The binder covers a mostly helical surface on a DUF4180 domain-containing protein from Chloroflexota. Valine, glycine and methionine form a nonpolar patch there, bordered by tyrosines, glutamates and a lysine. The binder is a nanobody of 112 residues.

Target sequence: MADTLTTIQGVQMLVCAPDGKKLTGESEAVELIGETMYHGVDWILMPVERLDANFFQLKNRLAGHIIQKFVTYRKRLVILGDISSYVEQSSAFKAFVAETNRGTQIWFLKDLTELAARLEHMQQRECQ

Starting binder: EVQLVESGGGLVQAGGSLRLSCVASGITISGRFMAWYRQPPGNERDWVATIDKDDTYYADSVKGRFTVSRDNAKNTLYLQMNSLEPEDTATYYCWDASSKIWGQGTLVTVSS

Modelled complex:
């Protein structure tokens, strides 16, 4: 399946297909960032299936390096899916997810319902 | 008007090398997020390489064989392609992110 453009709660996003190329490093992040620039969107919805096990092992610093690319280019990345097994196995990763979710650029969310709620809340603040 | 004009394509045997050029007008390429893409015959466009300021990034399929660079004095973006394979056969396009302008493309054919 190919990546698609979809509108969720009025926000146009690049929605990554679950069976697409894995996000394994900074080069793959820059490729996606380029794609968003081409389409004129600032949001990326990334299913957990596009990440390999190395992303979830904080000791290799891969997650931080990848995430920093999206932050540097002011892109908003939503990682969507069940990460509970990784969170349960590592208190460091649990803390990392919690800290990252306090911001507005990178979110680890379980499902589209949670995403819709987060987007609605953020948009209410922007309209004020 | 912004224009990007690619050149340097042609027919080359597998294992050979080519250098593609992308001459820009209407913009100054220094420091810009720019990329090379390729479209194999009958297929969709594939990302090849990106340069942003002095940082370079490559698709896995070309990593170690292709090098993207720019010459600010000539306002030209380059793609040096070494160890070419038949799978590298495509029309190669230069792209500038800020202007969203594509070049017209230059055809590279790699024969076995």
């Amino acid at each position: 399946m190919a990546d698609t453009l979809t509108t969720i709660q009025g926000v146009q996003m690049l929605v990554c297909a679950p069976d697409g190329k894995k996000l394994t490093g900074e080069s793959e992040a820059v490729e996606l960032i380029g794609e968003t620039m081409y389409h004129g969107v600032d949001w990326i919805l990334m299913p957990v299936e596009r990440l390999d096990a190395n992303f979830f092992q904080l000791k290799n610093r891969l997650a931080g390096h990848i995430i920093q690319k999206f932050v540097t280019y002011r892109k908003r990345l939503v990682i969507l899916g069940d990460i509970s097994s990784y969170v349960e196995q590592s208190s460091a990763f649990k803390a990392f997810v919690a800290e990252t979710n306090r911001g507005t650029q990178i979110w680890f969310l379980k499902d589209l319902t949670e995403l819709a709620a987060r987007l609605e809340h953020m948009q209410q603040r922007e309209c004020q | 008007e912004v224009q990007l004009v690619e050149s340097g394509g042609g027919l080359v045997q597998a294992g050979g090398s080519l250098r593609l050029s992308c001459v820009a007008s209407g913009i100054t390429i220094s420091g810009r997020f720019m990329a090379w893409y390729r479209q194999p015959p009958g297929n969709e466009r594939d990302w090849v390489a990106t340069i942003d300021k002095d940082d370079t990034y490559y698709a896995d399929s070309v990593k170690g064989r292709f090098t993207v660079s720019r010459d600010n004095a000539k306002n030209t973006l380059y793609l040096q392609m070494n160890s070419l394979e038949p799978e590298d056969t495509a029309t190669y396009y230069c792209w500038d992110a800020s202007s969203k302008i594509w070049g017209q493309g230059t055809l590279v054919t790699v024969s076995s």

Every structure and outcome here came from prediction, and nothing was measured in an assay. Numbering runs sequentially along each chain and follows no antibody scheme.

In the starting model, the binder's Phe33 in CDR1 lay across the nonpolar patch. CDR2 reached the target's Lys69 and Tyr73, while CDR3 met its Met37 and Tyr38. The framework contributed too, with Trp47 against target Ser27 and Glu31, and Trp102 against target Tyr38.

Trial 1 changed the binder's tyrosine 57 to leucine. This CDR2 tyrosine rested against target Ser27, Val30 and Lys69 and hydrogen-bonded to the lysine. Carrying the mutation, the nanobody was predicted to be a far weaker binder than the starting design, which remained the running best. It docked differently, with Leu57 against target Thr72 and Tyr73. Leucine has neither the ring nor the hydroxyl, and presumably could not hold the original arrangement.

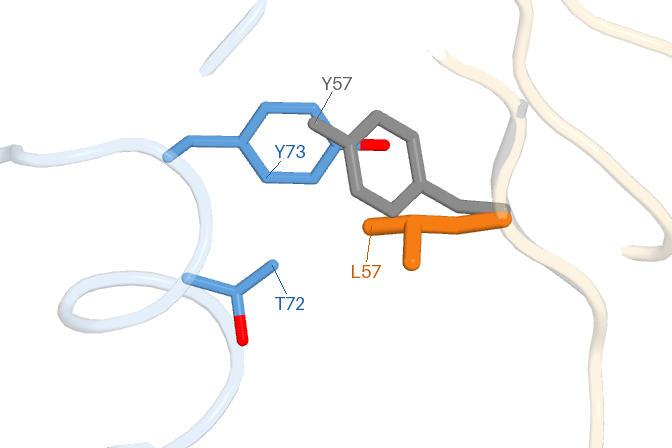
Tyrosine 57 to leucine, with the old binder laid onto the new pose, the old side chain in gray, the new one in orange, and target Thr72 and Tyr73 in blue. In every panel, a dashed line is a polar contact in that particular model; the text counts only contacts that most of the models share.

Trial 2 combined aspartate 55 to glutamate in CDR2 with lysine 100 to arginine in CDR3. The aspartate had no consistent partner, and the lysine only grazed target Met37 and Gly40. Once both mutations were made, the binder was expected to grip more tightly, and it became the running best. Glu55 formed a salt bridge with target Lys69, and Arg100 lay against target Tyr38. Glutamate's extra reach and arginine's flat guanidinium group, which suits an aromatic neighbor, could each have helped, but this trial did not separate them.

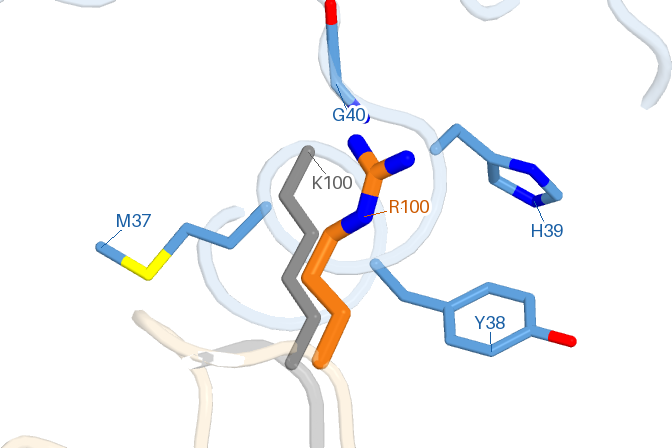
Lysine 100 to arginine, shown with target Met37, Tyr38, His39 and Gly40.

Trial 3 changed phenylalanine 33 to tyrosine and tyrosine 57 to isoleucine. The phenylalanine covered target Val30, Gly34, Met37 and Tyr73, and the tyrosine held its hydrogen bond to target Lys69. The pair greatly impaired predicted binding and was dropped. The binder could no longer be placed reliably. A hydroxyl on the nonpolar patch might be costly, as might losing the ring at binder position 57.

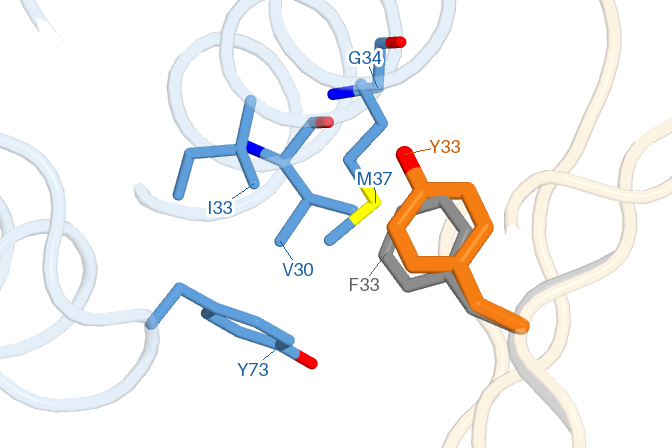
Phenylalanine 33 to tyrosine, with the variant laid onto the earlier pose beside target Val30, Ile33, Gly34, Met37 and Tyr73.

Trial 4 changed arginine 100 to tyrosine, replacing the side chain that leaned on target Tyr38. With this mutation, the design was modelled as a much weaker binder than the running best. No trustworthy pose emerged, so contacts could not explain the loss, though a flat side chain alone was apparently not enough.

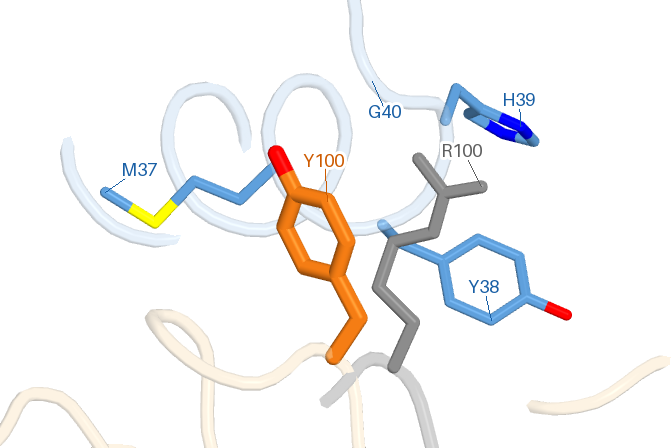
Arginine 100 to tyrosine, shown with target Met37, Tyr38, His39 and Gly40.

Trial 5 changed phenylalanine 33 to serine, at the ring spanning target Val30, Gly34, Met37 and Tyr73. With serine in place, the computed grip was far looser than that of the running best. The binder's position became uncertain. A small polar side chain would probably leave the patch uncovered, particularly over the glycine, where a ring can lie close to the helix.

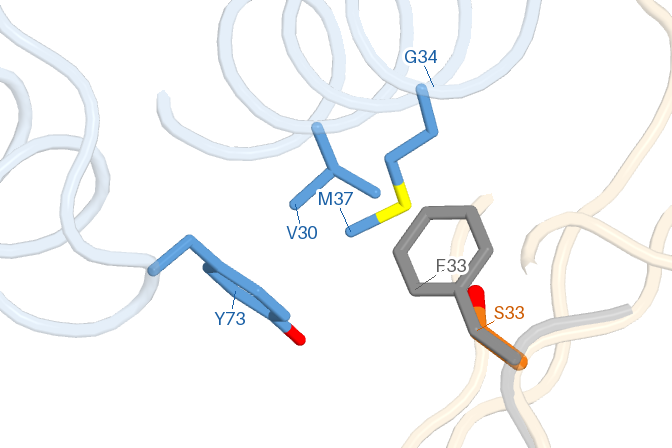
Phenylalanine 33 to serine, with the variant laid onto the earlier pose beside target Val30, Gly34, Met37 and Tyr73.

Trial 6 changed aspartate 52 to glutamate in CDR2. The aspartate sat against target Tyr73 and hydrogen-bonded to it. This mutation severely impaired predicted binding and left no dependable pose. Since the charge was unchanged, I suspect geometry: an extra methylene could carry the carboxylate past its partner.

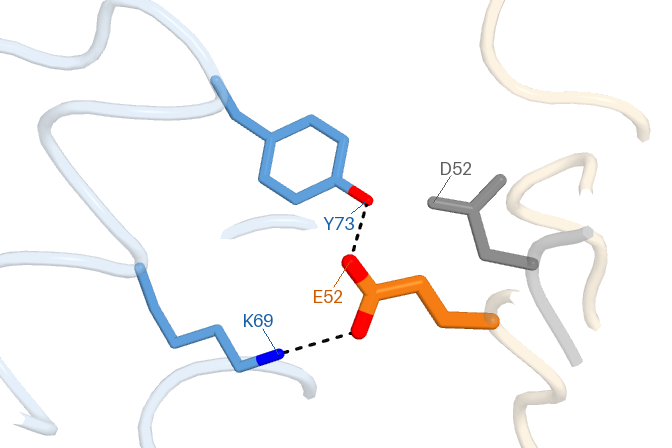
Aspartate 52 to glutamate, shown with target Lys69 and Tyr73.

Trial 7 changed tryptophan 95 to phenylalanine in CDR3, where the indole touched target Gly34, Met37 and Tyr38. Carrying phenylalanine, the binder was predicted to bind about as well as the running best, which was retained. Phe95 kept only the contact with target Tyr38, suggesting that the indole's wider coverage brought little net benefit.

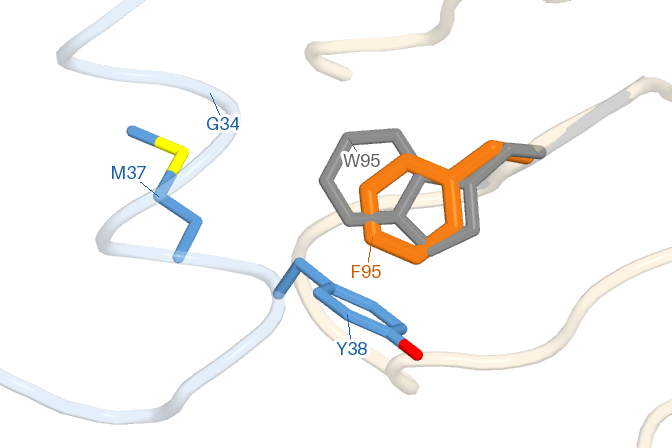
Tryptophan 95 to phenylalanine, shown with target Gly34, Met37 and Tyr38.

Trial 8 changed alanine 97 to tyrosine. This CDR3 alanine set its methyl group against target Met37. Once the mutation was made, the binder was expected to hold far more loosely than the running best. It had no well-defined placement, and the likeliest reading is that a large ring did not fit where the methyl had been.

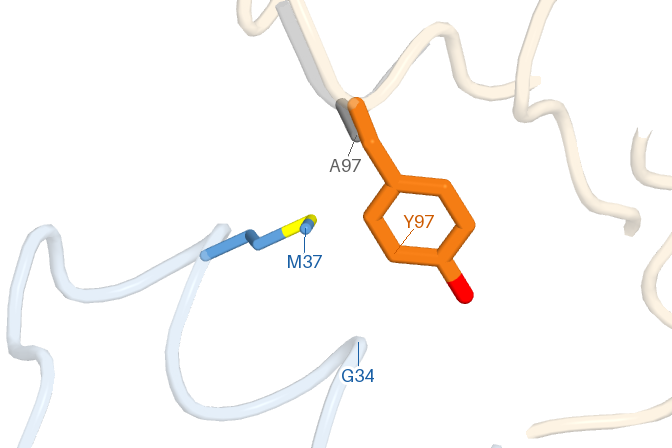
Alanine 97 to tyrosine, shown with target Gly34 and Met37.

Trial 9 paired tyrosine 58 to asparagine with alanine 97 to valine. The CDR2 tyrosine only brushed target Ser27, while the alanine met target Met37. Together the mutations sharply reduced modelled binding, and the pose was unresolved. Crowding at binder position 97 would agree with the previous trial, but the lost tyrosine may also have supported its own loop.

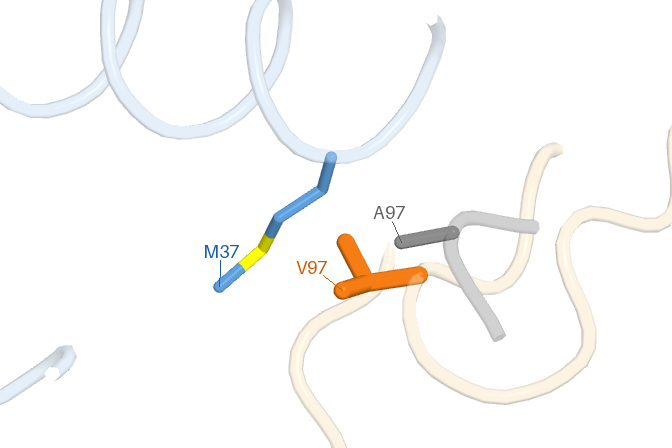
Alanine 97 to valine, shown with target Met37.

Trial 10 changed tyrosine 57 to lysine, at the contact with target Ser27, Val30 and Lys69. With lysine there, the design was predicted to be a weaker binder than the running best. The pose shifted, leaving Lys57 just within reach of target Thr72 and Tyr73. Binder Trp47 lost target Glu31, binder Thr50 lost target Val30, and binder Asp52 lost its hydrogen bond to target Tyr73. The binder's Tyr37 gained hydrogen bonds to the target backbone at Ser27 and Glu31, but its Glu44 approached the like-charged target Glu28. Losing the ring and putting a positive charge near target Lys69 plausibly drove the shift.

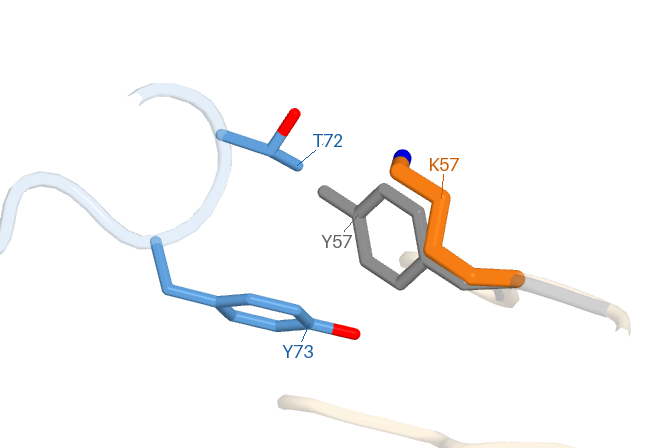
Tyrosine 57 to lysine, with the old binder laid onto the new pose beside target Thr72 and Tyr73.

Trial 11 changed tryptophan 95 to valine, again replacing the indole over target Gly34, Met37 and Tyr38. With this mutation made, the computed grip tightened, and the variant became the running best. Val95 itself touched only target Tyr38, but its neighbors gained. The binder's framework Tyr37 now hydrogen-bonded to target Glu35 and leaned on target Tyr38, which binder Ala97 also reached. The compact valine probably let these residues close in, whereas phenylalanine had still been too bulky.

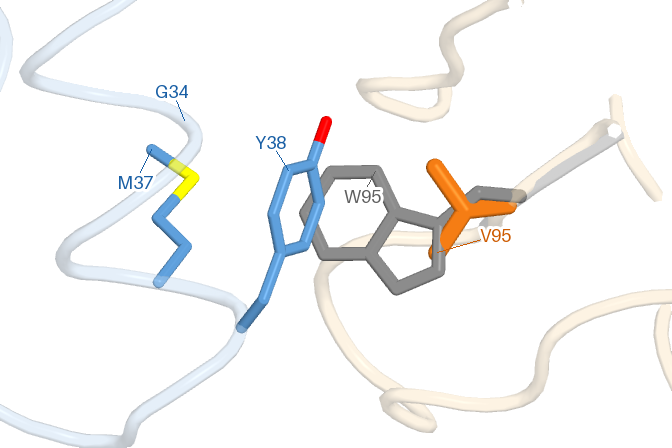
Tryptophan 95 to valine, shown with target Gly34, Met37 and Tyr38.

Trial 12 changed valine 95 to tryptophan and arginine 100 to lysine. Both outgoing residues contacted target Tyr38, and in the running best the arginine also hydrogen-bonded to the backbone of target Met37. The double reversion greatly impaired predicted binding. The pose moved, with Trp95 on target Gly34 and Tyr38, and Lys100 merely skimming target Met37, Tyr38 and Gly40. The contacts recently gained by binder Tyr37 and Ala97 disappeared. This variant differed from the trial 2 design only at position 100, and its loss exceeded the gain from valine, which indirectly suggests that arginine mattered.

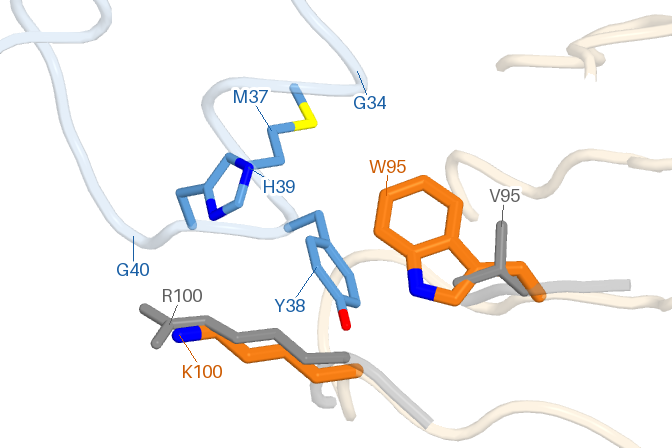
Valine 95 to tryptophan and arginine 100 to lysine, shown with target Gly34, Met37, Tyr38, His39 and Gly40.

Trial 13 changed tyrosine 57 to valine, replacing the ring that lay along target Ser27, Val30 and Lys69. Carrying valine, the nanobody was modelled as a far weaker binder than the running best and could not be docked with confidence. As with leucine, hydrophobicity seemed a poor substitute for tyrosine's shape and hydrogen bond.

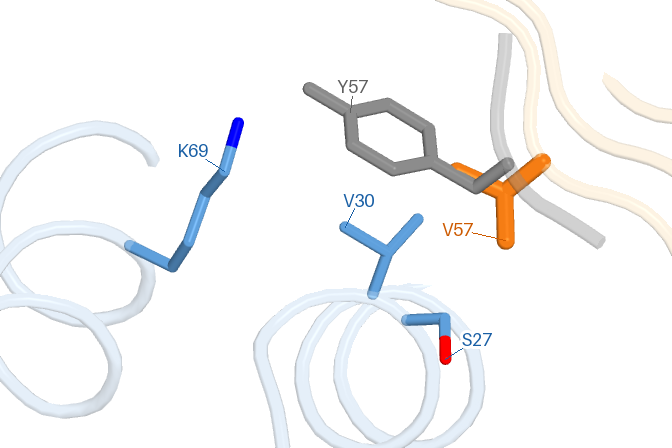
Tyrosine 57 to valine, shown with target Ser27, Val30 and Lys69.

Trial 14 combined threonine 50 to leucine with arginine 100 to tyrosine. The CDR2 threonine touched target Val30, and the arginine engaged the target's Tyr38 and Met37 backbone. Once both were replaced, the expected grip was much looser, with no credible pose. Tyrosine at binder position 100 had already fared badly alone, so this said little about the leucine.

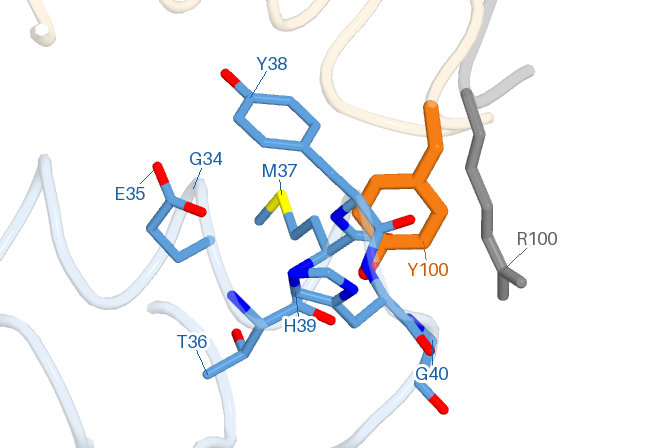
Arginine 100 to tyrosine, with the variant laid onto the earlier pose beside target residues Gly34 through Gly40.

Trial 15 changed phenylalanine 33 to valine and tyrosine 57 to serine. Both rings touched target Val30, the first extending over the nonpolar patch and the second to target Ser27 and Lys69. These mutations cut predicted binding steeply and left the placement undetermined. Losing so much aromatic surface was the likely cause, although neither mutation's share could be assigned.

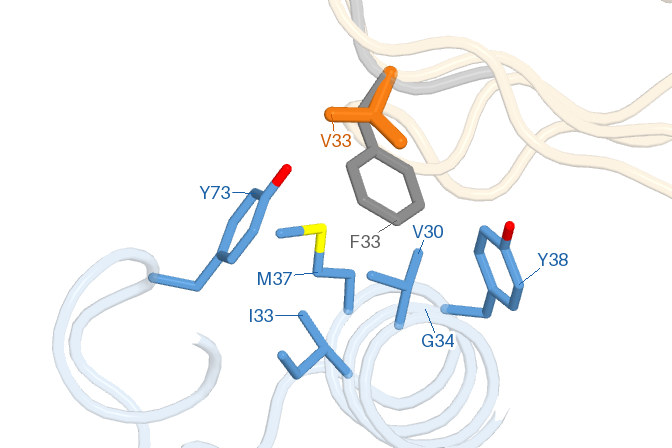
Phenylalanine 33 to valine, with the variant laid onto the earlier pose beside target Val30, Ile33, Gly34, Met37, Tyr38 and Tyr73.

Trial 16 paired lysine 53 to glycine with valine 95 to tryptophan. The CDR2 lysine made no lasting contact with the target, and the valine met target Tyr38. Carrying both, the design was predicted to be a weaker binder than the running best. Gly53 found no steady partner either. Trp95 again covered target Gly34, Met37 and Tyr38, while binder Tyr37 and Ala97 lost the contacts gained in trial 11. That fits the indole holding its neighbors away, though the glycine may also have loosened its loop.

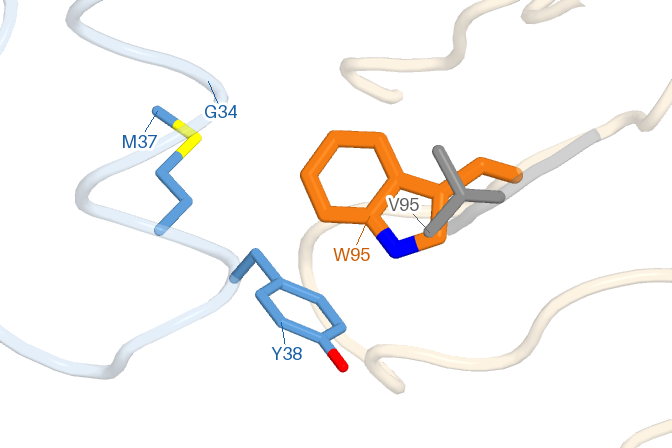
Valine 95 to tryptophan, shown with target Gly34, Met37 and Tyr38.

The best design overall came from trial 11 and carried aspartate 55 to glutamate, tryptophan 95 to valine and lysine 100 to arginine. It was predicted to bind far better than the start, with a confidently modelled interface.

Final binder: EVQLVESGGGLVQAGGSLRLSCVASGITISGRFMAWYRQPPGNERDWVATIDKDETYYADSVKGRFTVSRDNAKNTLYLQMNSLEPEDTATYYCVDASSRIWGQGTLVTVSS

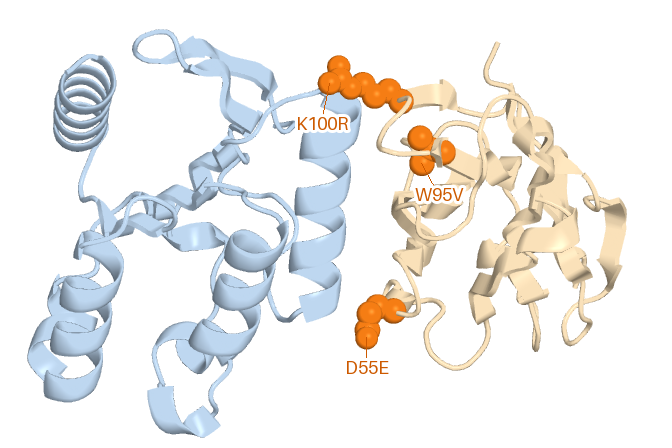
The whole final complex, with the target in pale blue, the binder in pale orange and the side chains that differ from the start as orange spheres.

Against this target, the predictions favor a binder that keeps Phe33 over the nonpolar patch, Tyr57 hydrogen-bonded to target Lys69, and the short Asp52 against target Tyr73. Around target Tyr38 they favor compact binder residues, Val95 and Ala97, apparently leaving room for binder Tyr37 to reach target Glu35. They also favor Arg100, which can lie on that same target ring while bonding to the target's Met37 backbone.

The binder's Trp47, Thr50 and Trp102 complete the interface, though none was tested alone. The case for its Glu55 is uncertain, since the salt bridge was not among the final contacts, and its Asp60 remained near the like-charged target Glu28. The predictions argue against giving up the binder's rings at 33 and 57, lengthening the acid at 52, replacing the arginine at 100 with lysine or tyrosine, or putting bulky rings at 95 and 97.